Biochemist: Our target is a Phage-Barnase-EndoU-ColicinE5/D-RelE like nuclease 3 domain-containing protein from candidate bacterial phyla: MVLTMDVQIDIKEVTIEFNEEKNLLLKETRKISFDEIIEAIDKNQILDDIEHRDKKRYLQQKILVVRVKNYVYAILYVRDKKRGVIFLKTIYPSRVLTKKYIK

The starting binder is an antibody Fv: VH: QVQLVQSGAEVKKPGSSVKVSCKASGGTFSSLSISWVRQAPGQGLEYLGWIDSYLDLAKYNEKFKGRVTITADKSTSTAYMELSSLRSEDTAVYYCARLVNTKPGTSEVEFYWGQGTMVTVSS VL: DVVMTQSPLSLPVTLGQPASISCRSSQSLQRFVRNTELYWFQQRPGQSPRRLIYKVSNRFSGVPDRFSGSGSGTDFTLKISRVEAEDVGVYYCMQSLHRPWTFGQGTKLEIK

Co-folded model of the target and the binder:
Amino acid sequence: MVLTMDVQIDIKEVTIEFNEEKNLLLKETRKISFDEIIEAIDKNQILDDIEHRDKKRYLQQKILVVRVKNYVYAILYVRDKKRGVIFLKTIYPSRVLTKKYIK
Amino acid sequence: QVQLVQSGAEVKKPGSSVKVSCKASGGTFSSLSISWVRQAPGQGLEYLGWIDSYLDLAKYNEKFKGRVTITADKSTSTAYMELSSLRSEDTAVYYCARLVNTKPGTSEVEFYWGQGTMVTVSS
Amino acid sequence: DVVMTQSPLSLPVTLGQPASISCRSSQSLQRFVRNTELYWFQQRPGQSPRRLIYKVSNRFSGVPDRFSGSGSGTDFTLKISRVEAEDVGVYYCMQSLHRPWTFGQGTKLEIK
């Protein structure tokens, strides 16, 4: 599917929130943090934004595809329309996406 | 080059509403993201709120909660700011503004202001 | 809300001399390792605001190099190395790290 071939994804002005305990867990277990993801977003490193594969369970959840250094990560997030923010739920390192976007 | 073009000046009575438009042209961005700022005569700048049509999110300055509505029409690249229950203190120039990232891999940004829309509230 | 405080509010300057404007925030504008979201705008008499400096110290395209910005945390400075007649106007700092965006009160630069 062609999602953003000629259009740059820019979410610079949106407030991004996350759970700090989850952030610490990700640092320890996956060696990646929401802080690093936000830094990459600030440097315009969003590669794609896709629907969650399992729509039955995760209808409201979307996936940001973000490059950090030489690897690509899938960031699960939701929109909170009432508060005008996005909330980052987790980060998956992805070999498949890395191969697709970085070769 | 990105340009923000606003609707023309308006004169309104107290208690009425005004809706100001801001049309964006140029650029290759995925969404219309527009902030609104006003400036009363001889005064400083005051933020009203923001919309992002890609994320379908809006957020308002709590000072104006209940009176300001910001919307966007992605198909026409136009954002709107509506201020209701107008008072004489709402007399101001209303600006739209846009902040965007410009280059992948950098922190470089661009910032654009609209030309301003004078709204005068008088009986 | 983050309060942005500028000083001085009025700044008379002799042509060709330097000028310096201070901006202080009520909260730190640094988050993690990202650039500080502190901006400067210039508003000439009768005109819309014009972009000047982004992220503390970076000039927007077309801004003369006599303008420079510095600072960190809560304390920021805009400097004009040699004031020219076209520099007359009001200068605003703004933070965009926290919603709502907030502006300083403005500093009116005038030629003595």
């Amino acid at each position: 599917m062609v999602l953003t071939m000629d259009v740059q994804i820019d979410i610079k002005e949106v407030t991004i929130e996350f759970n700090e305990e989850k952030n610490l867990l990700l640092k320890e277990t996956r060696k990646i943090s929401f802080d690093e993801i936000i830094e990459a977003i600030d440097k315009n490193q969003i590669l794609d934004d896709i629907e969650h594969r399992d729509k039955k369970r995760y209808l409201q959840q979307k996936i940001l595809v973000v490059r950090v250094k030489n690897y690509v990560y899938a960031i699960l997030y939701v929109r909170d329309k009432k508060r005008g923010v996005i909330f980052l739920k987790t980060i998956y390192p992805s070999r498949v996406l890395t191969k697709k976007y970085i070769k | 080059q990105v340009q923000l073009v606003q609707s023309g000046a308006e004169v309104k009575k107290p208690g009425s509403s005004v809706k100001v438009s801001c049309k964006a042209s140029g650029g290759t961005f995925s969404s219309l993201s527009i902030s609104w700022v006003r400036q009363a005569p001889g005064q400083g700048l005051e933020y009203l709120g923001w919309i992002d049509s890609y994320l379908d999110l809006a957020k308002y300055n709590e000072k104006f909660k209940g009176r300001v509505t910001i919307t966007a029409d992605k198909s026409t690249s136009t954002a709107y700011m509506e201020l209701s229950s107008l008072r004489s203190e709402d007399t101001a120039v209303y600006y739209c503004a846009r902040l965007v990232n410009t280059k992948p891999g950098t922190s470089e940004v661009e910032f654009y202001w609209g030309q301003g829309t004078m709204v005068t509230v008088s009986s | 809300d983050v309060v942005m405080t500028q000083s001085p509010l009025s700044l008379p300057v002799t042509l060709g001399q330097p000028a310096s404007i201070s901006c202080r925030s009520s909260q730190s504008l640094q988050r993690f390792v990202r650039n500080t979201e502190l901006y400067w705008f210039q508003q000439r008499p009768g005109q819309s605001p014009r972009r000047l400096i982004y992220k503390v110290s970076n000039r927007f395209s077309g801004v003369p190099d006599r303008f420079s910005g510095s600072g960190s945390g809560t304390d920021f400075t805009l400097k004009i190395s040699r004031v020219e007649a076209e520099d007359v106007g009001v200068y605003y700092c703004m933070q965009s790290l926290h919603r709502p965006w907030t502006f300083g009160q403005g500093t009116k630069l005038e030629i003595k």

How does it sit?

Structural biologist: All structures and binding verdicts here are computed, not measured. Numbering runs sequentially along each chain. Heavy CDR2 lies against the target's Ile9, Val14, Asp49 and the stretch from Arg79 to Ile86. Heavy Trp50, heavy Leu99 and light Trp101 surround target Glu13, while light CDR1 meets target Lys12 and the helix carrying Asp35 and Asp42.

Biochemist: Take tyrosine in place of heavy Leu55, proline in place of heavy Leu57 and serine in place of light Arg99. Better, worse or tie?

Structural biologist: Worse, by prediction. Heavy Leu55 packed against target Ile11, Val14 and Ile86, heavy Leu57 against Lys81, Gly84 and Val85, and light Arg99 paired with Glu13. The candidate has no reliable pose, and no single edit can be blamed.

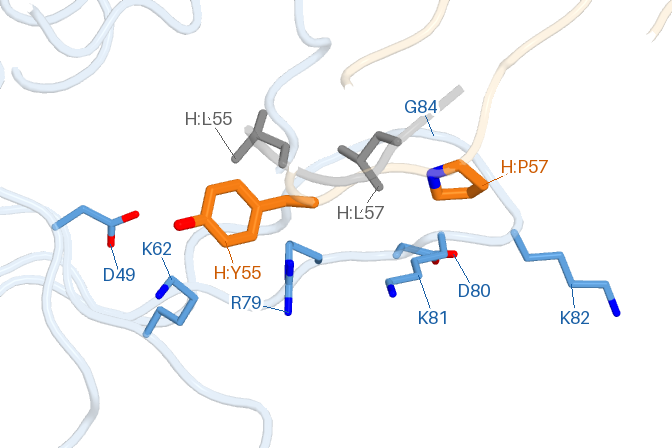
Tyrosine at heavy 55 and proline at heavy 57, overlaid on the earlier pose near target Arg79 and Lys81, with old side chains gray, new ones orange and target residues blue. Dashes in these pictures mark polar contacts in a single prediction; the discussion ignores those that don't recur across predictions.

Biochemist: Does histidine in place of light Arg99 retain, exceed or fall short of the parent sequence's binding?

Structural biologist: It is predicted to exceed it, and is carried forward. Arginine's salt bridge to target Glu13 disappears, and histidine only grazes Thr15. Light Phe32 gains packing against target Ile38, and target Asp42 switches its salt bridge from light Arg34 to light Lys55. These contacts don't clearly explain the gain.

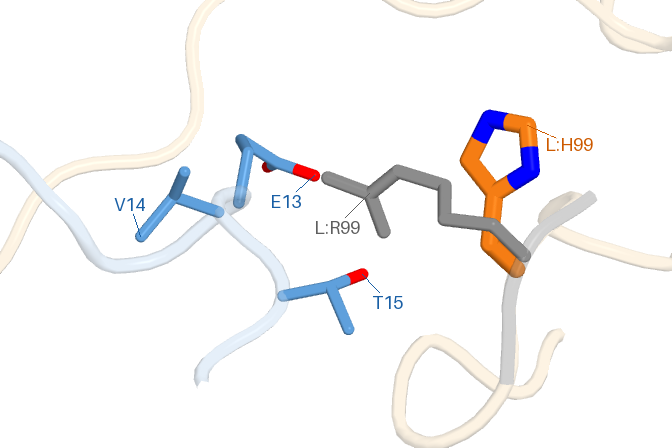
Histidine in place of light Arg99, near target Glu13, Val14 and Thr15.

Biochemist: What is the impact of leucine in place of heavy Ala58 and tyrosine in place of light Glu37?

Structural biologist: Predicted binding strength drops sharply, with no dependable pose. The alanine hardly met the target, whereas the glutamate paired with target Lys12. Losing that charge partner is a plausible cause, though not isolated.

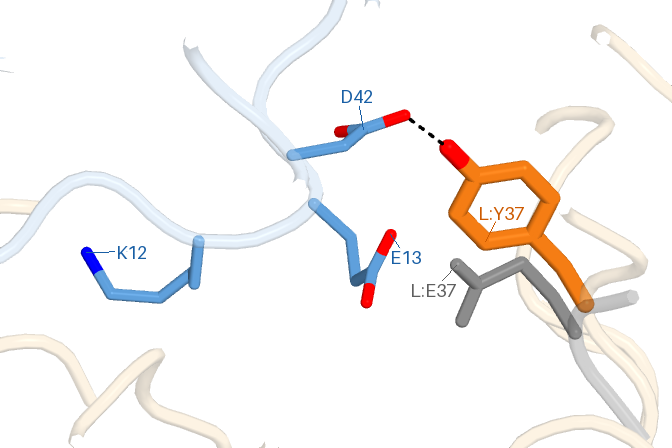
Tyrosine in place of light Glu37, near target Lys12, Glu13 and Asp42.

Biochemist: With arginine in place of light Phe32, does the binder hold on any differently?

Structural biologist: Yes, its modelled hold is far weaker. In this parent sequence, the ring rests on target Ile38, Glu39 and Asp42. Arginine may fail to replace that packing in this setting, but its placement is uncertain.

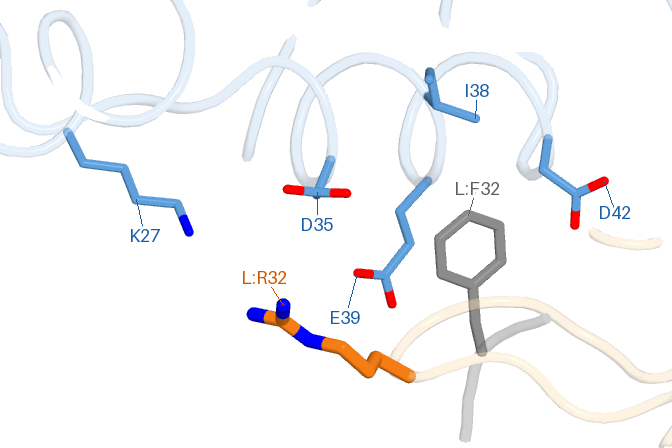
Arginine at light 32, overlaid on the earlier pose near target Asp35, Ile38 and Glu39.

Biochemist: Is binding impaired by tyrosine in place of heavy Leu99 and asparagine in place of heavy Thr102?

Structural biologist: Yes, severely, in the prediction. The leucine packed against target Lys12 and Glu13; the threonine only brushed Gln8 and Asn44. A bulky ring might crowd the leucine's site, though there is no trustworthy pose to check.

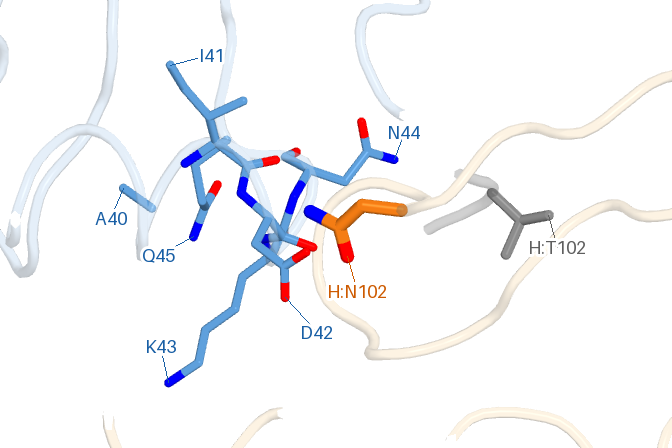
Asparagine at heavy 102, overlaid on the earlier pose near target Lys43 and Asn44.

Biochemist: How would you tag isoleucine in place of heavy Leu57 with asparagine in place of heavy Leu99?

Structural biologist: Far worse, as computed, and without a settled pose. Two packing sites change together: the side chain against target Lys81 and Gly84 branches differently, and the one against Lys12 and Glu13 turns polar. Either could be responsible.

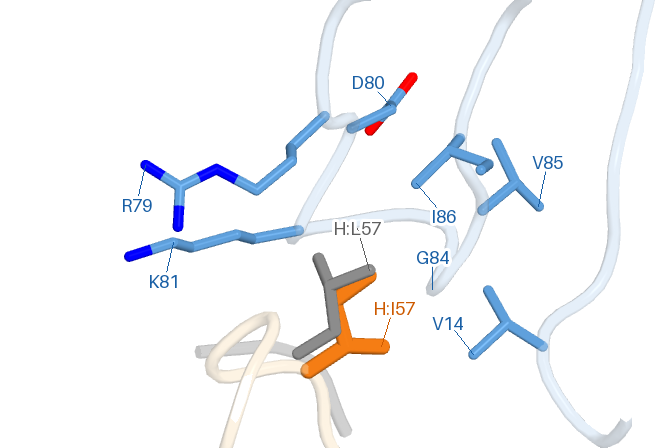
Isoleucine in place of heavy Leu57, near target Lys81, Gly84 and Val85.

Biochemist: Does methionine in place of heavy Leu57 match, exceed or fall short of the parent sequence?

Structural biologist: Its expected binding falls short, and its pose is unclear. Methionine is hydrophobic too, but longer and more flexible, so the surface around target Gly84 may prefer leucine's shape.

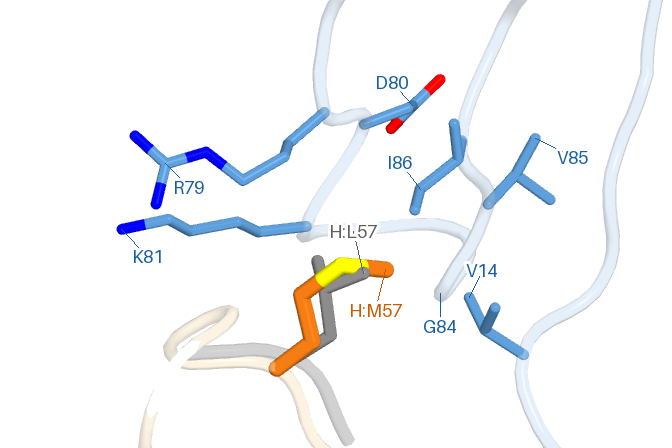
Methionine in place of heavy Leu57, near target Val14, Lys81 and Gly84.

Biochemist: What do lysine in place of light Asn35 and aspartate in place of light Tyr39 do to binding?

Structural biologist: Computed strength decreases steeply. The asparagine hydrogen-bonded to target Asp42, and the tyrosine skimmed Lys12. Both new charges look complementary, yet no convincing pose emerges; opposite charges also need suitable geometry.

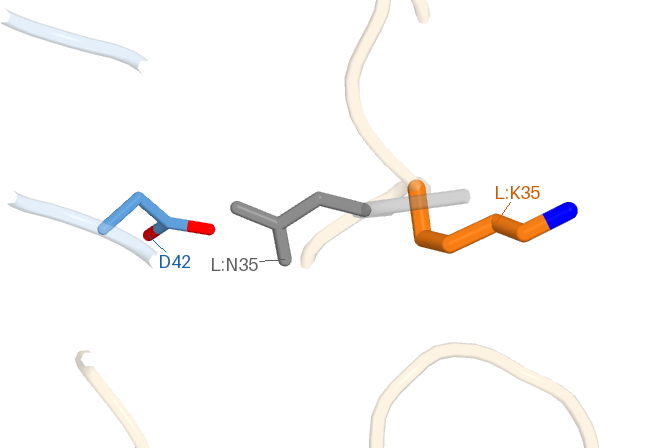
Lysine at light 35, overlaid on the earlier pose near target Asp42.

Biochemist: Put asparagine in place of heavy Asp52, arginine in place of heavy Tyr54 and glutamate in place of heavy Ala58. Does the hold change?

Structural biologist: Yes, it is predicted to hold better, and becomes the parent sequence. Where aspartate made little contact, heavy Asn52 hydrogen-bonds to target Asp10's backbone and packs against Val14. Heavy Arg54 still lies on target Ile9, but replaces a hydrogen bond to Asp49 with a salt bridge. Heavy Glu58 stays peripheral. Less negative charge facing those target aspartates may help, but the edits aren't separated.

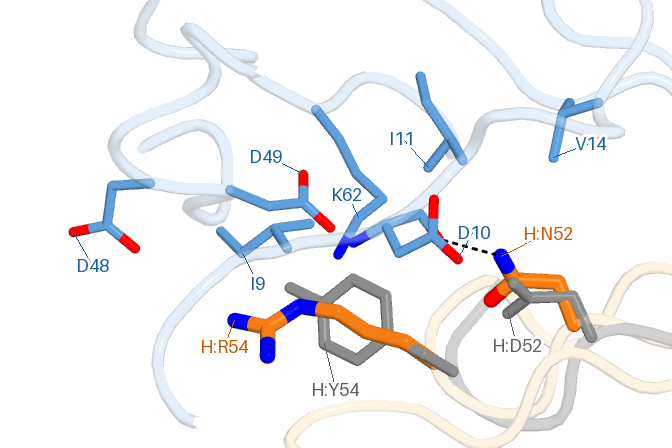
Arginine at heavy 54 and asparagine at heavy 52, near target Ile9, Asp10 and Asp49.

Biochemist: Is binding impaired by tyrosine in place of light Phe32, glutamine in place of light Glu37 and proline in place of light Trp101?

Structural biologist: Yes, modelled binding suffers greatly, leaving no credible pose. The phenylalanine rested on target Asp35, the glutamate paired with Lys12, and the tryptophan packed against and hydrogen-bonded to Glu13. Removing the charge and the indole seems likelier to matter than adding a hydroxyl.

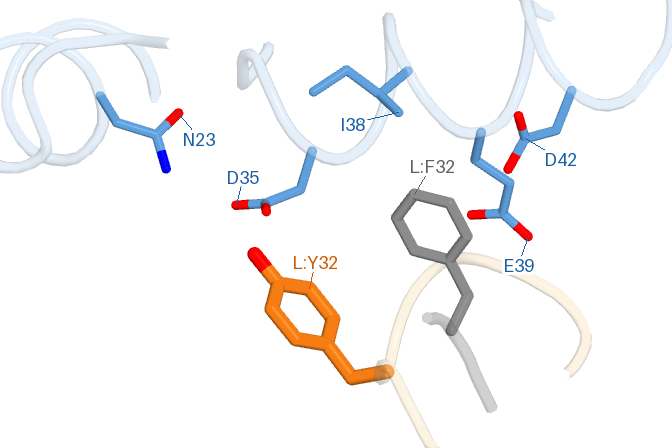
Tyrosine at light 32, overlaid on the earlier pose near target Asp35 and Ile38.

Biochemist: Tyrosine in place of heavy Arg54, valine in place of heavy Thr102: better, worse or tie?

Structural biologist: Predicted to be worse. Tyrosine turns the salt bridge with target Asp49 back into a hydrogen bond. With valine, the backbone hydrogen bond to target Asn44 is lost, and heavy Val109 also leaves target Lys12, perhaps because heavy CDR3 shifts.

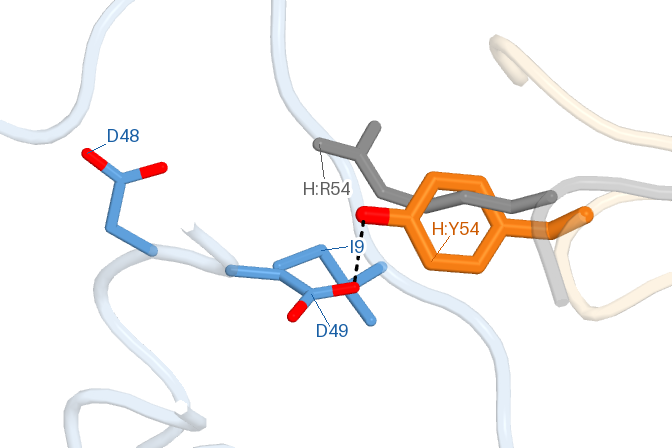
Tyrosine in place of heavy Arg54, near target Ile9, Asp48 and Asp49.

Biochemist: And how does tyrosine in place of both heavy Arg54 and light Phe32 compare with the parent sequence?

Structural biologist: It roughly retains the predicted binding, so the parent sequence stays. Heavy Tyr54 again packs against target Ile9 and hydrogen-bonds to Asp49, while light Tyr32 loosens contact with target Asp35. This hints that valine contributed to the previous loss.

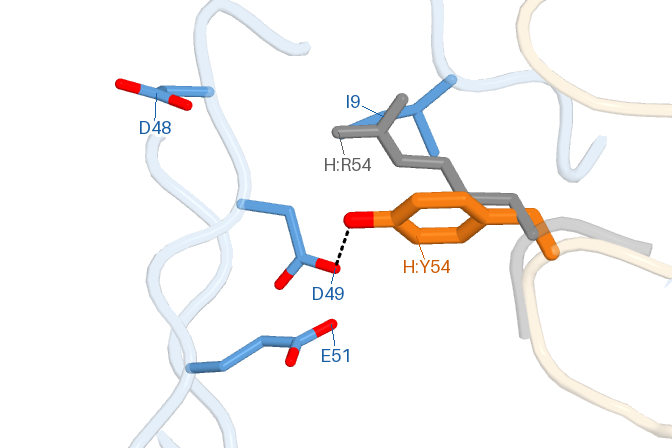
Tyrosine in place of heavy Arg54, near target Ile9, Asp49 and Glu51.

Biochemist: What is the effect of asparagine in place of heavy Ser35, aspartate in place of heavy Asn101 and threonine in place of light Ser96?

Structural biologist: Expected binding strength falls a long way. Heavy Asn35 gains a hydrogen bond to target Glu13, and heavy Asp101 a salt bridge to Lys12, while light Thr96 makes no stable contact. However, hydrogen bonds from heavy Asn101 to target Ile41, heavy Thr102 to Asn44 and light Trp101 to Glu13 vanish. The new polar contacts may not repay those losses.

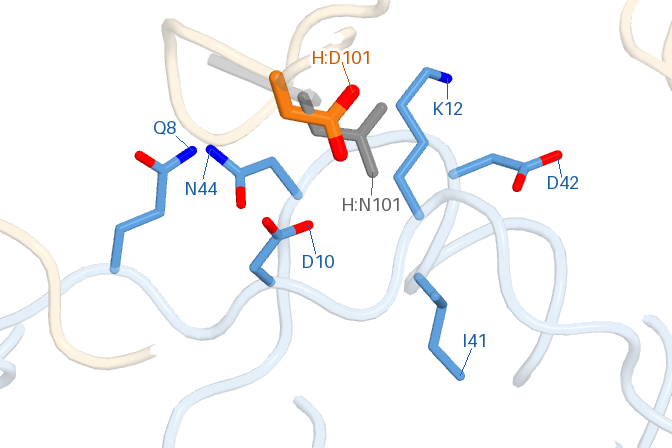
Aspartate in place of heavy Asn101, near target Lys12, Ile41 and Asn44.

Biochemist: With glutamate in place of heavy Ser30, isoleucine in place of heavy Leu99 and leucine in place of heavy Thr106, is the grip any different?

Structural biologist: Yes, far weaker in the model. Glutamate trades serine's hydrogen bond to target Gln8 for packing against Val7. Isoleucine keeps leucine's partners, and heavy Leu106 gains a backbone hydrogen bond to target Lys43. Heavy Asn52 and heavy Val100 lose packing, but the contacts hardly explain so large a drop.

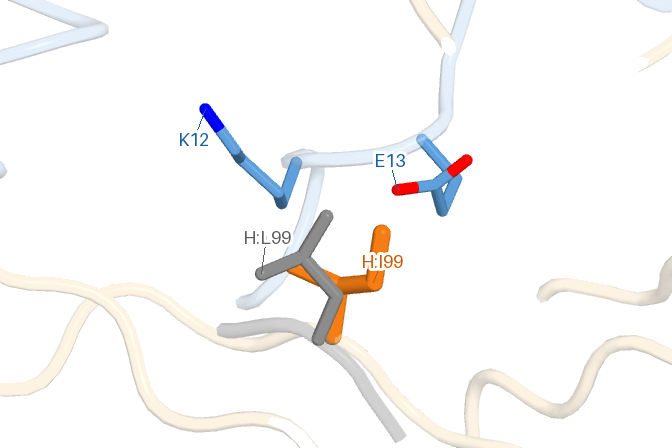
Isoleucine in place of heavy Leu99, near target Lys12 and Glu13.

Biochemist: Does phenylalanine in place of heavy Arg54 impair binding?

Structural biologist: Yes, it is predicted to. The ring packs against target Ile9 and Asp49, but offers neither arginine's salt bridge nor tyrosine's hydrogen bond. That carboxylate apparently wants a polar partner.

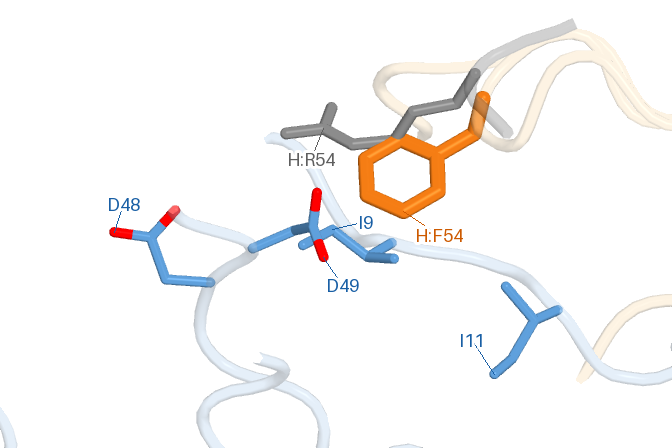
Phenylalanine in place of heavy Arg54, near target Ile9 and Asp49.

Biochemist: Which tag suits tyrosine in place of heavy Glu58 with arginine in place of light Phe32?

Structural biologist: Better, by prediction, and both edits enter the parent sequence. Where phenylalanine leaned on target Asp35, light Arg32 forms salt bridges with both Glu20 and Asp35. Heavy Tyr58 only skirts target Lys81 through Gly84. The same arginine fared badly earlier, so its value seems to depend on the accompanying heavy-chain edits.

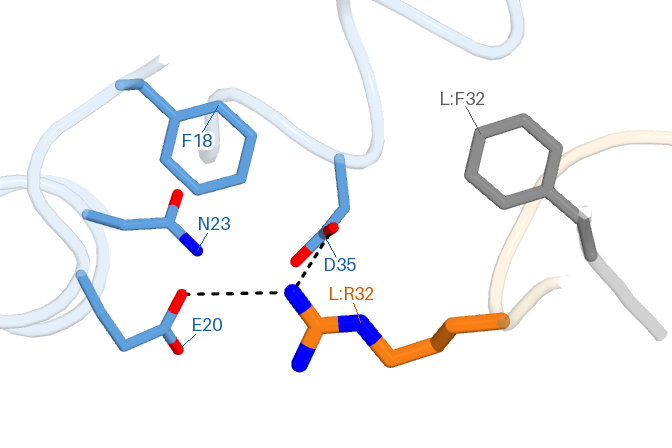
Arginine in place of light Phe32 near target Glu20 and Asp35, with the old binder overlaid on the new pose.

Biochemist: Does valine in place of heavy Leu57 retain, exceed or fall short of that binding?

Structural biologist: It falls far short in the prediction and cannot be placed reliably. Leucine contacted target Val14, Arg79, Lys81 and Gly84. Valine is shorter and, like isoleucine, branches beside the backbone, again suggesting that shape matters.

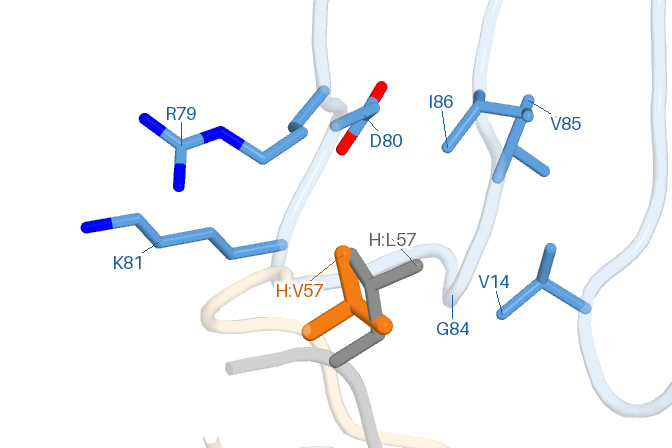
Valine in place of heavy Leu57, near target Val14, Arg79 and Lys81.

Biochemist: What happens with glycine in place of light Arg32 and lysine in place of light Tyr39?

Structural biologist: Computed binding weakens greatly, and the pose is unresolved. Glycine cannot bridge target Glu20 and Asp35, and lysine may repel target Lys12, which the tyrosine lightly contacted. Either could contribute.

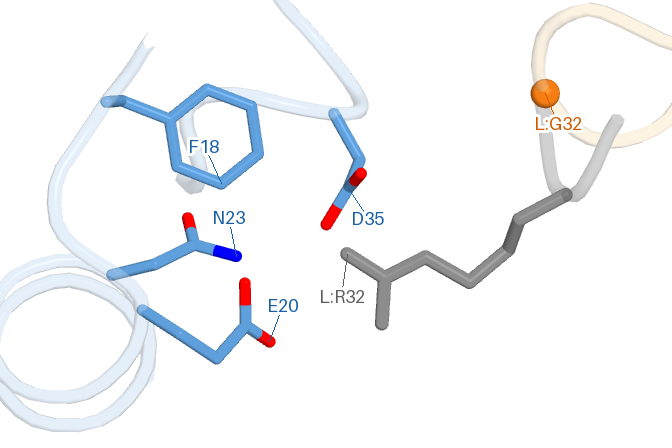
Glycine in place of light Arg32, near target Glu20 and Asp35.

Biochemist: Which design is best overall?

Structural biologist: The candidate with heavy Asn52, Arg54 and Tyr58, plus light Arg32 and His99. Its predicted binding is far better than the start's, with moderate confidence in the interface. Its sequence is: VH: QVQLVQSGAEVKKPGSSVKVSCKASGGTFSSLSISWVRQAPGQGLEYLGWINSRLDLYKYNEKFKGRVTITADKSTSTAYMELSSLRSEDTAVYYCARLVNTKPGTSEVEFYWGQGTMVTVSS VL: DVVMTQSPLSLPVTLGQPASISCRSSQSLQRRVRNTELYWFQQRPGQSPRRLIYKVSNRFSGVPDRFSGSGSGTDFTLKISRVEAEDVGVYYCMQSLHHPWTFGQGTKLEIK

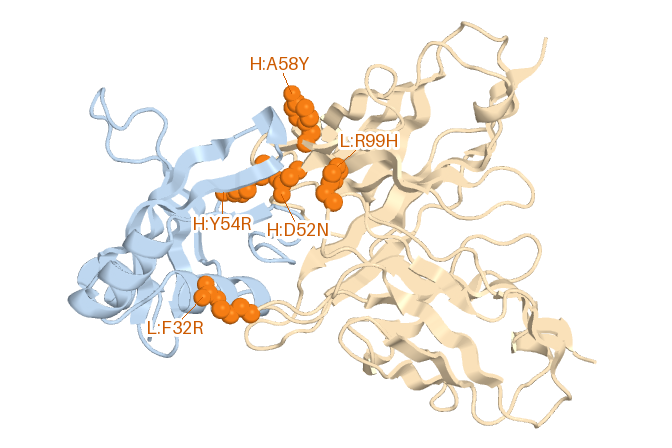
The whole complex, target pale blue and binder pale orange, with side chains that differ from the start as orange spheres.

Biochemist: So what does this target want from a binder?

Structural biologist: The predictions favor polar partners for its acidic patches: arginine at heavy 54 for target Asp49, with tyrosine a possible substitute, and, in the right background, arginine at light 32 for target Glu20 and Asp35. They favor histidine over arginine at light 99, and the best design has a neutral amide at heavy 52 facing target Asp10.

They also favor keeping leucine at heavy 57, and preserving heavy Leu99, heavy Asn101, light Glu37 and light Trp101 around target Lys12 and Glu13, though those were only changed alongside other edits. They argue against reshaping these leucines, leaving target Asp49 with a purely nonpolar neighbor, or adding a charge merely because an opposite one lies nearby.